Researcher: The target is a periplasmic heavy metal sensor from unclassified Elusimicrobiota.

Target sequence: MEKEHRWVRAAFGAFLLGLAAAGPLRAEGSSGPSLARRPVLEAVFQNLGRLAELRKTLDLSAEQQEKLQELFRSRRPEVLKAVRAVRDGREKVLAAVRADKPDDAAIRKAVAALTGPLTEAALLRARVRREALVLLTPKQRTQVDDFMGTADARMDSAFQELEAK

Starting minibinder: MSFEEIEELLESDDEEERDEGFEELIKAINELFEALDENGGDENPELVEELKRYLRLFRKHIGKNHPFFDNSAQTEGIAEEIDKVLD

Co-folded model of the target and the binder:
Amino acid sequence: MEKEHRWVRAAFGAFLLGLAAAGPLRAEGSSGPSLARRPVLEAVFQNLGRLAELRKTLDLSAEQQEKLQELFRSRRPEVLKAVRAVRDGREKVLAAVRADKPDDAAIRKAVAALTGPLTEAALLRARVRREALVLLTPKQRTQVDDFMGTADARMDSAFQELEAK
Amino acid sequence: MSFEEIEELLESDDEEERDEGFEELIKAINELFEALDENGGDENPELVEELKRYLRLFRKHIGKNHPFFDNSAQTEGIAEEIDKVLD
Repeated sequence: MEKEHRWVRAAFGAFLLGLAAAGPLRAEGSSGPSLARRPVLEAVFQNLGRLAELRKTLDLSAEQQEKLQELFRSRRPEVLKAVRAVRDGREKVLAAVRADKPDDAAIRKAVAALTGPLTEAALLRARVRREALVLLTPKQRTQVDDFMGTADARMDSAFQELEAK
Repeated sequence: MSFEEIEELLESDDEEERDEGFEELIKAINELFEALDENGGDENPELVEELKRYLRLFRKHIGKNHPFFDNSAQTEGIAEEIDKVLD
């Protein structure tokens, strides 16, 4: 019983973190091994800290926890299928990039083939998000939306600061 | 909470204790970032080495069947940013 609640809570947290941290962690240009990359890393940990606080302040009722548990449990097979399809497509792109004889056409073909899995994953995430938010109160929805907007803005500011230096 | 106490939580067989360990670790890392900000950035080598010590702990435990982190691009991206900071 308690393990199932932690699993659902953890899955919900990972889902929210994925939405909030969807900005690029693909840093262009290499900084040295020093703390020159500090603005981005600090923003990441600030967002993780705010996510942990959000989970506490949402104060989900027992009924909300049960309904969210059923939602994520019922959607888990579809989510895993979508995640695997994206991972498989990304692995094919990487293999094409790392081939002994790199071929631009093969790379373009692999990237194009990833579009379907990415689209299906995005549509599924949007559906699961809508279903999850329906289970929340208007106040709780506002807390989630504020977190996501703040998390995105924090990442944008960190990258701007990194570029200015 | 001390580094050793956090490490014990992260190595626990109890999933709830591992979650608490990650929460405390994130808190400690943010406190070290704040301390660095108060000391003018990277000028305090002792705080920098302490931050790196906590980042190594986080790096060690991210992705070890933790319920919050799967083997997604997200965990790889965080790990890459940490690796760029660590020597």

Modeller: All structures and binding changes here are computed predictions, with no measurement to confirm them.

Researcher: What does E16G+N30R+F68L+I82L do to the binder?

Modeller: Computed binding stays about level, so the start remains the running best. On binder helix 2, R30 trades a hydrogen bond to the target's F45 backbone for one to Q46 and a salt bridge to E53. Binder L82 moves from target F45 to L41, loop residue L68 moves from target R9 and A10 to V8, and G16 removes a charge near target E2. Gains and losses may cancel.

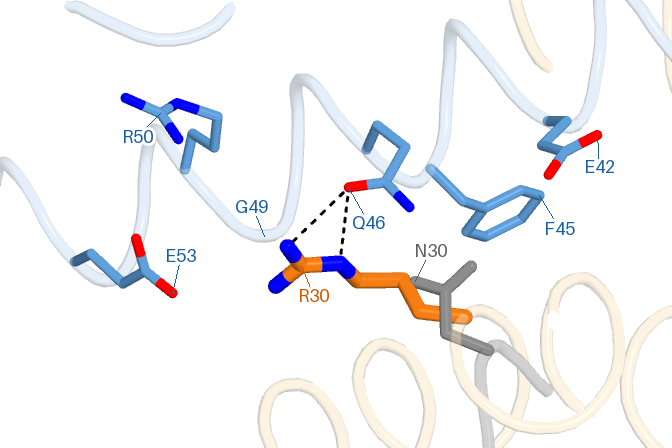
N30R beside target F45, Q46 and E53, with the old side chain gray, the new one orange and target residues blue. The close-ups each come from a single predicted structure, whose polar contacts are dashed; the discussion ignores those that don't recur across predictions.

Researcher: How does N30D+D37A+D42E+I82A fare?

Modeller: It is predicted to impair binding and is dropped. Binder positions 37 and 42 both lose salt bridges to target R38, though the new glutamate pairs with target R37. Binder D30 and A82 both let go of target F45. Weaker coverage of R38 and F45 is a plausible cause.

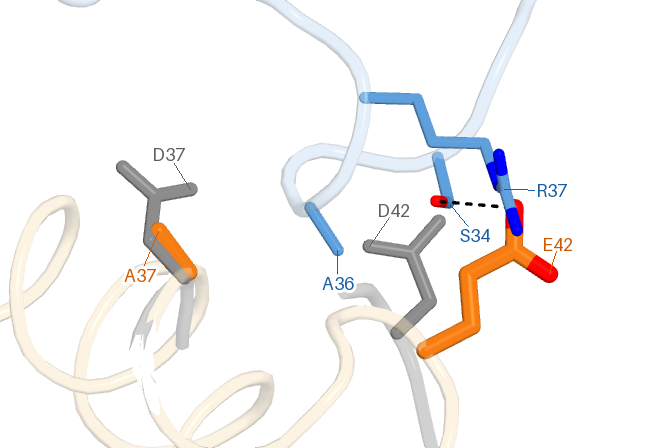
D42E and D37A near target S34, A36 and R37, with the old binder overlaid on the new pose.

Researcher: And E15K+D37F+P67M+G77D?

Modeller: Computed binding goes down sharply, so the start stays. Binder K15 and F37 give up salt bridges to target R6 and R38, and D77 finds no partner. Loop residue M67 reaches target A52 and R55, but in the shifted pose binder F33 leaves target R38 and F45. The new contacts apparently cannot cover those losses.

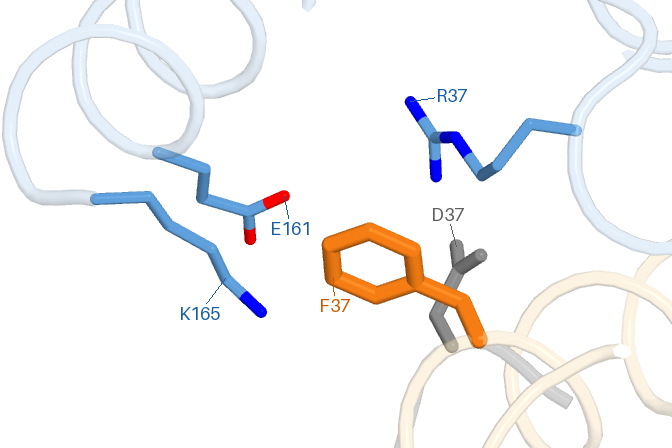
D37F with target R37, E161 and K165, the old binder overlaid on the new pose.

Researcher: What comes of F33D+F69L+E76R+D87A?

Modeller: It underperforms in silico and is set aside. The binder's F33 ring, on helix 2, lies against target R38, L41, E42 and F45. Aspartate keeps only target E42, placing one negative charge beside another. The other edited positions have little or no contact before or after, so the lost ring is the likeliest cause.

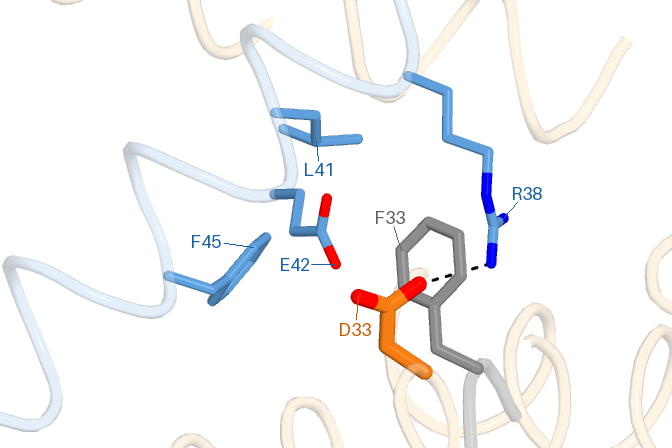
F33D among target R38, L41, E42 and F45.

Researcher: What about E15Q+D19E+F33Y+E81D?

Modeller: The set is predicted to be tolerated, without displacing the running best. Binder Y33 retains target R38 and E42 but loses L41 and F45. Binder Q15 gives up its salt bridge to target R6, while E19 leaves target R9 to pair with R6 and R55. Binder D81 still pairs with target R37. Keeping a ring and several charge pairs may explain the balance.

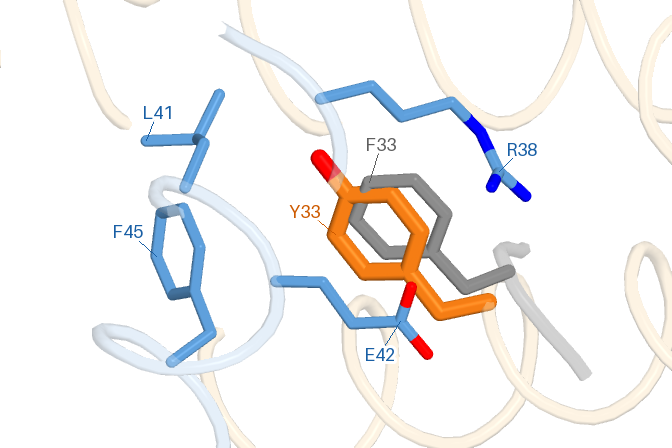
F33Y among target R38, L41, E42 and F45.

Researcher: How does I29W+D42K+G77L+K84L compare?

Modeller: It is inferior by the score and is not kept. In the binder loop, K42 reverses the charge that paired with target R38 and also loses target L35. Binder W29 touches target E42 and F45, while its neighbour F33 loses target R38, L41 and F45, suggesting that tryptophan crowds it out. The new leucines on helix 4 add almost no contact.

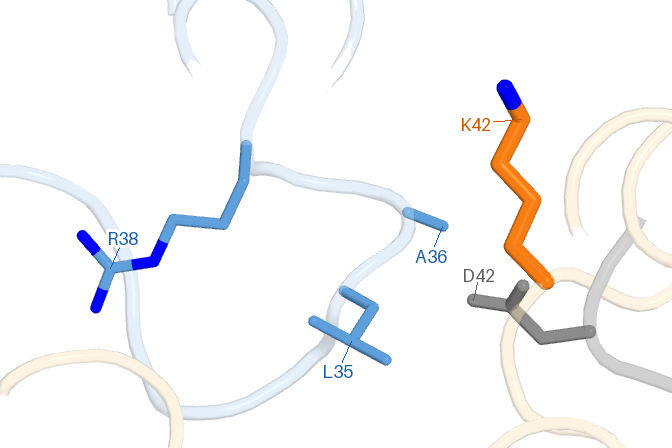
D42K near target L35, A36 and R38.

Researcher: What happens with Q74P+D87N?

Modeller: The pair is predicted to improve binding and becomes the running best. On binder helix 4, P74 loses the glutamine's contact with target L17, and terminal residue 87 has no stable partner in either form. The pose shifts, but these contacts do not explain the gain.

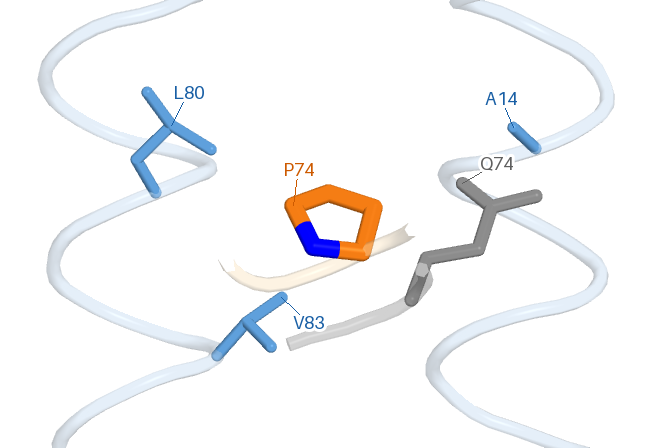
Q74P with target A14, L80 and V83, the old binder overlaid on the new pose.

Researcher: On that design, what does D37E+L55V+P67E+E81F do?

Modeller: Computed binding is essentially unchanged, and the running best stands. Binder E37 loses the salt bridge to target R38, and the smaller V55 on helix 3 only grazes target L41 and F45. Binder F81 exchanges a salt bridge with target R37 for nonpolar contact with L41, which may compensate. Binder E67 has no lasting contact.

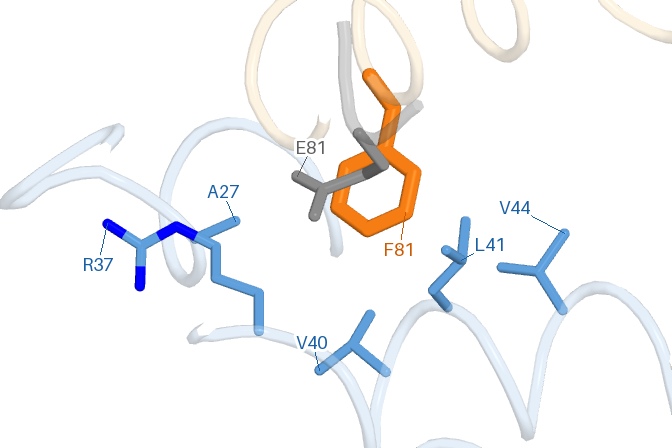
E81F beside target R37, V40, L41 and V44.

Researcher: And E15P+E16D+K52F+E76F?

Modeller: This outperforms the running best in silico, and all four edits carry forward. On binder helix 3, K52 has no stable partner, whereas F52 rests against the target loop at P33, S34 and L35. Binder V85 also gains a backbone hydrogen bond with target S34. Binder P15 and D16 contribute little contact, and F76 forfeits a salt bridge to target R87. A ring covering the loop's proline and leucine is the most plausible benefit, though it is not tested alone.

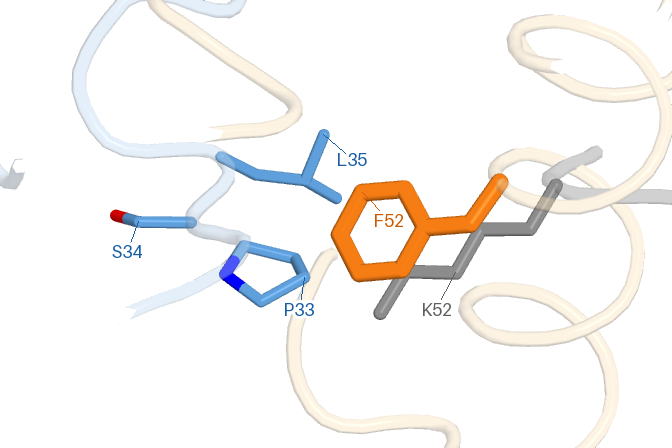
K52F against target P33, S34 and L35.

Researcher: What follows from E23V+R53K+P67G+S72P?

Modeller: Computed binding goes up, making this the running best. Where binder S72 only brushes target L80, P72 sits against target R76, V79 and L80. Nearby, binder F76 now meets target L80 and V83, and binder N71 meets target F72. Binder V23 swaps a salt bridge with target R55 for contact with A52, G67 loses target W7, and K53 stays unengaged. The broader nonpolar contact around binder helix 4 may account for the gain.

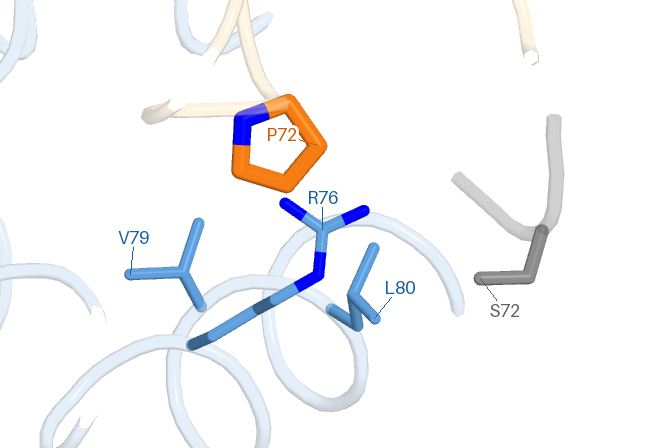
S72P beside target R76, V79 and L80, with the old binder overlaid on the new pose.

Researcher: How about D19A+V48L+N71S+E81D?

Modeller: It is predicted to be strongly damaging and is discarded. Binder A19 and D81 lose salt bridges to target R55 and R37, S71 leaves target F72, and binder L48 still touches target L35. Both bridges also vanish in the tolerated trial containing E81F, so the damage may lie in the combination, including binder F76 slipping off target L80.

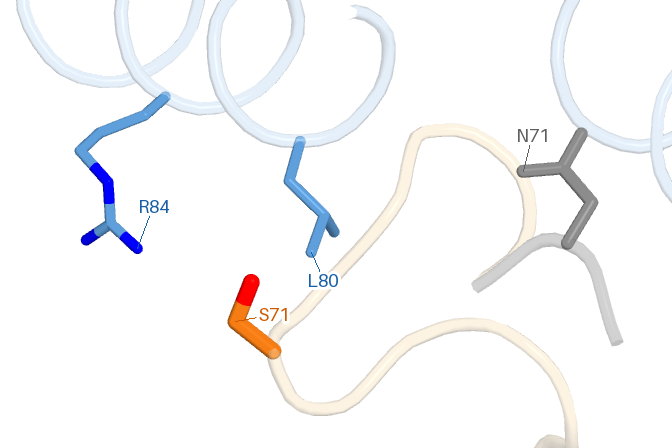
N71S near target L80 and R84, with the old binder overlaid on the new pose.

Researcher: What does V48I+N71H give?

Modeller: Computed binding goes down, so neither edit stays. Binder I48 keeps target L35, but nearby binder L51 loses it. Loop residue H71 moves from target F72 to V79, while binder F68 and F69 lose target R55 and L48. The cost seems to fall on neighbouring contacts.

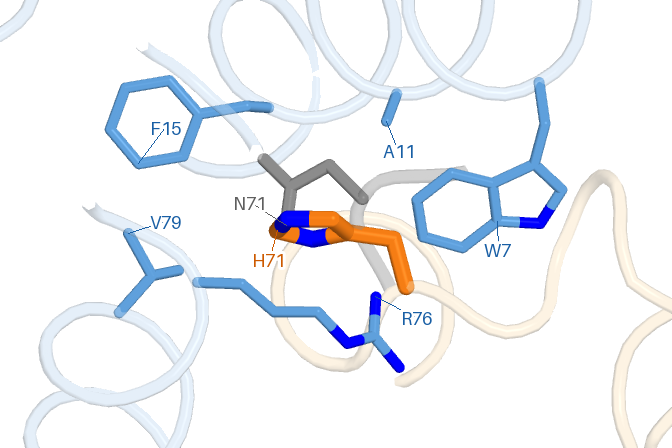
N71H with target W7, R76 and V79, the old binder overlaid on the new pose.

Researcher: And N30R+F33M+F76R+I82F?

Modeller: It is far inferior by the score, and the running best holds. Binder M33 loses the ring's contact with target F45, and arginine at binder position 76 abandons the nonpolar target pair L80 and V83. Binder R30 moves its hydrogen bond from target F45 to Q46, and F82 adds target L41. Removing two engaged rings probably outweighs these additions.

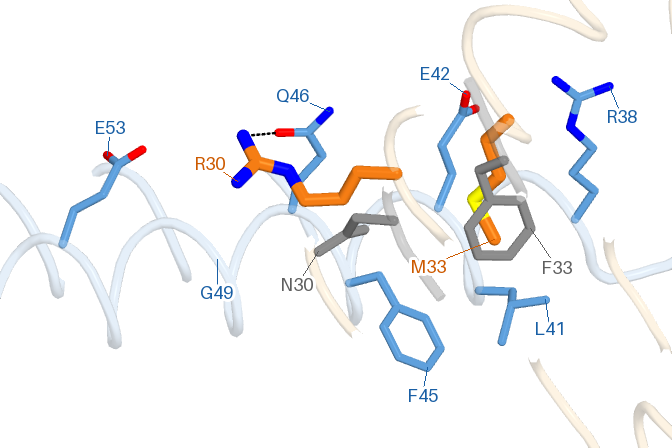
F33M and N30R near target L41, E42, F45 and Q46.

Researcher: What is the outcome of D14E+L36R+F68V+I82E?

Modeller: It is predicted to impair binding severely and is rejected. Binder E82 puts a charge where isoleucine met target F45 and loses that contact. The smaller V68 leaves target A52 and R55. Binder R36 pairs with target E42 but lies near the positive R37, and binder E14 remains unengaged. Lost nonpolar contact may matter, but the binder adopts a different pose, making individual effects hard to separate.

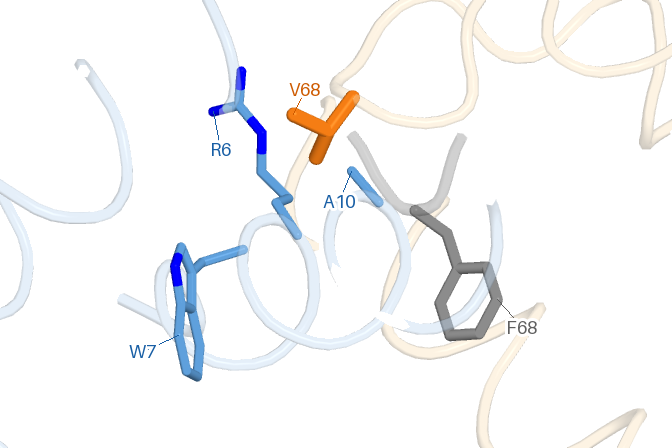
F68V with target W7, R6 and A10, the old binder overlaid on the new pose.

Researcher: How does N30S+L55M do?

Modeller: It underperforms in silico and is not carried forward. Binder M55 keeps the leucine's partners, target L41 and F45. Binder S30 loses the hydrogen bond to the target's F45 backbone, and binder F33 also loses F45. Serine may be too short to stand in for asparagine, though methionine could share the blame.

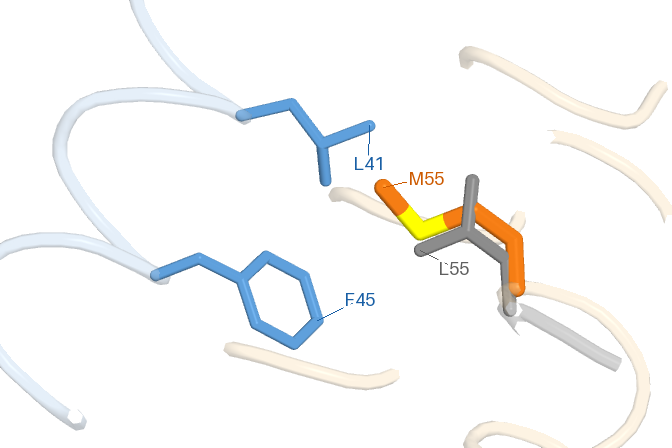
L55M beside target L41 and F45.

Researcher: What about F58M+P74L?

Modeller: The pair is predicted to be tolerated, leaving the running best in place. On binder helix 3, M58 keeps target F45 but loses L48. Binder L74 picks up that same leucine along with target L16, so one nonpolar side chain may be covering for the other.

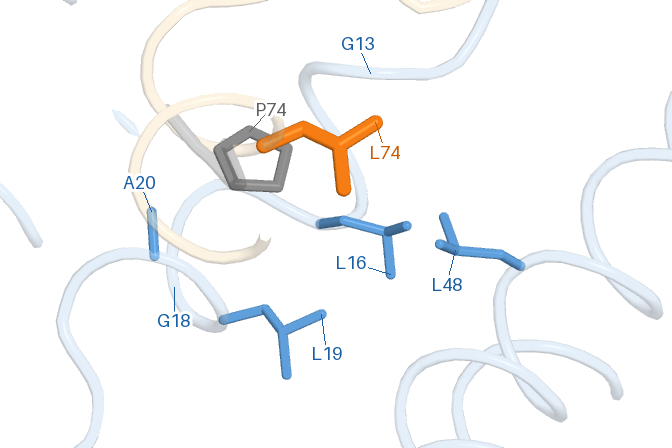
P74L near target G13, L16 and L48.

Researcher: And D37S+N87Q?

Modeller: Computed binding goes down, and both edits are dropped. Binder S37 replaces the salt bridge to target R38 with a hydrogen bond. In the running best, binder N87 now makes backbone hydrogen bonds with target S30, S31 and G32, whereas Q87 only skims target G32 and P33. Either loss could contribute.

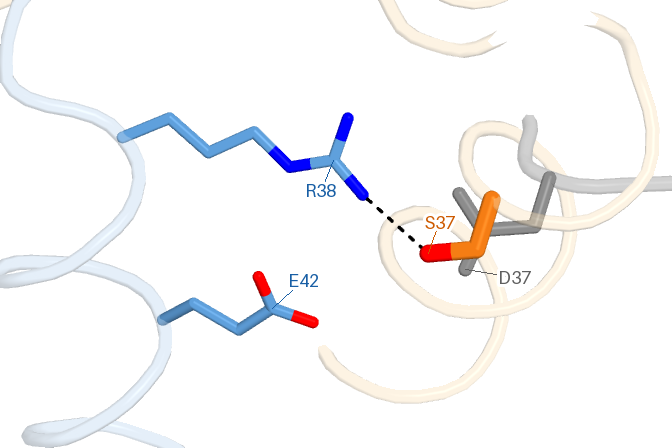
D37S beside target R38 and E42.

Researcher: Which design is best overall?

Modeller: The one carrying E15P+E16D+E23V+K52F+R53K+P67G+S72P+Q74P+E76F+D87N. It is far superior to the start by the score, and its interface is predicted with confidence.

Final sequence: MSFEEIEELLESDDPDERDEGFVELIKAINELFEALDENGGDENPELVEELFKYLRLFRKHIGKNHGFFDNPAPTFGIAEEIDKVLN

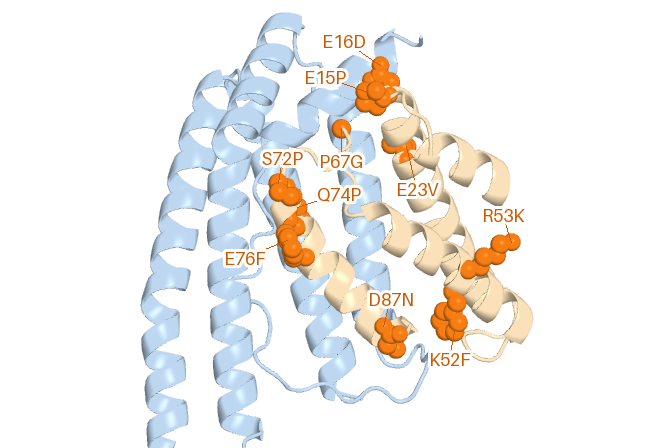
The final complex, with the target pale blue, the binder pale orange and side chains that differ from the start as orange spheres.

Researcher: What does this target want from a binder?

Modeller: The predictions favor nonpolar cover over target L41, V44, F45 and L48, supplied by binder I26, I29, F33, L55, F58, I78 and I82, with N30 hydrogen bonding to the target backbone. Binder position 33 appears to want an aromatic ring, and position 82 isoleucine or leucine. They also favor covering two further patches: binder F52 joins V48 and L51 at target L35, while binder P72 and F76 meet the target helix around L80.

Around these patches, the favored design pairs binder D37 and D42 with target R38, D19 with target R55, E81 with target R37, and E80 with target R87 and R90. Binder N87 holds the target's S30 to G32 loop. Some salt bridges appear expendable when nonpolar contact grows.

Because the edits come in groups, single-position preferences remain inferences. With that limit, the predictions argue against a charge at binder 33 or 82, lysine at 42, arginine at 76, bulkier residues at 29 or 48, and replacing N71. Above all, they favor extending nonpolar contact while keeping target F45 covered and R38 paired.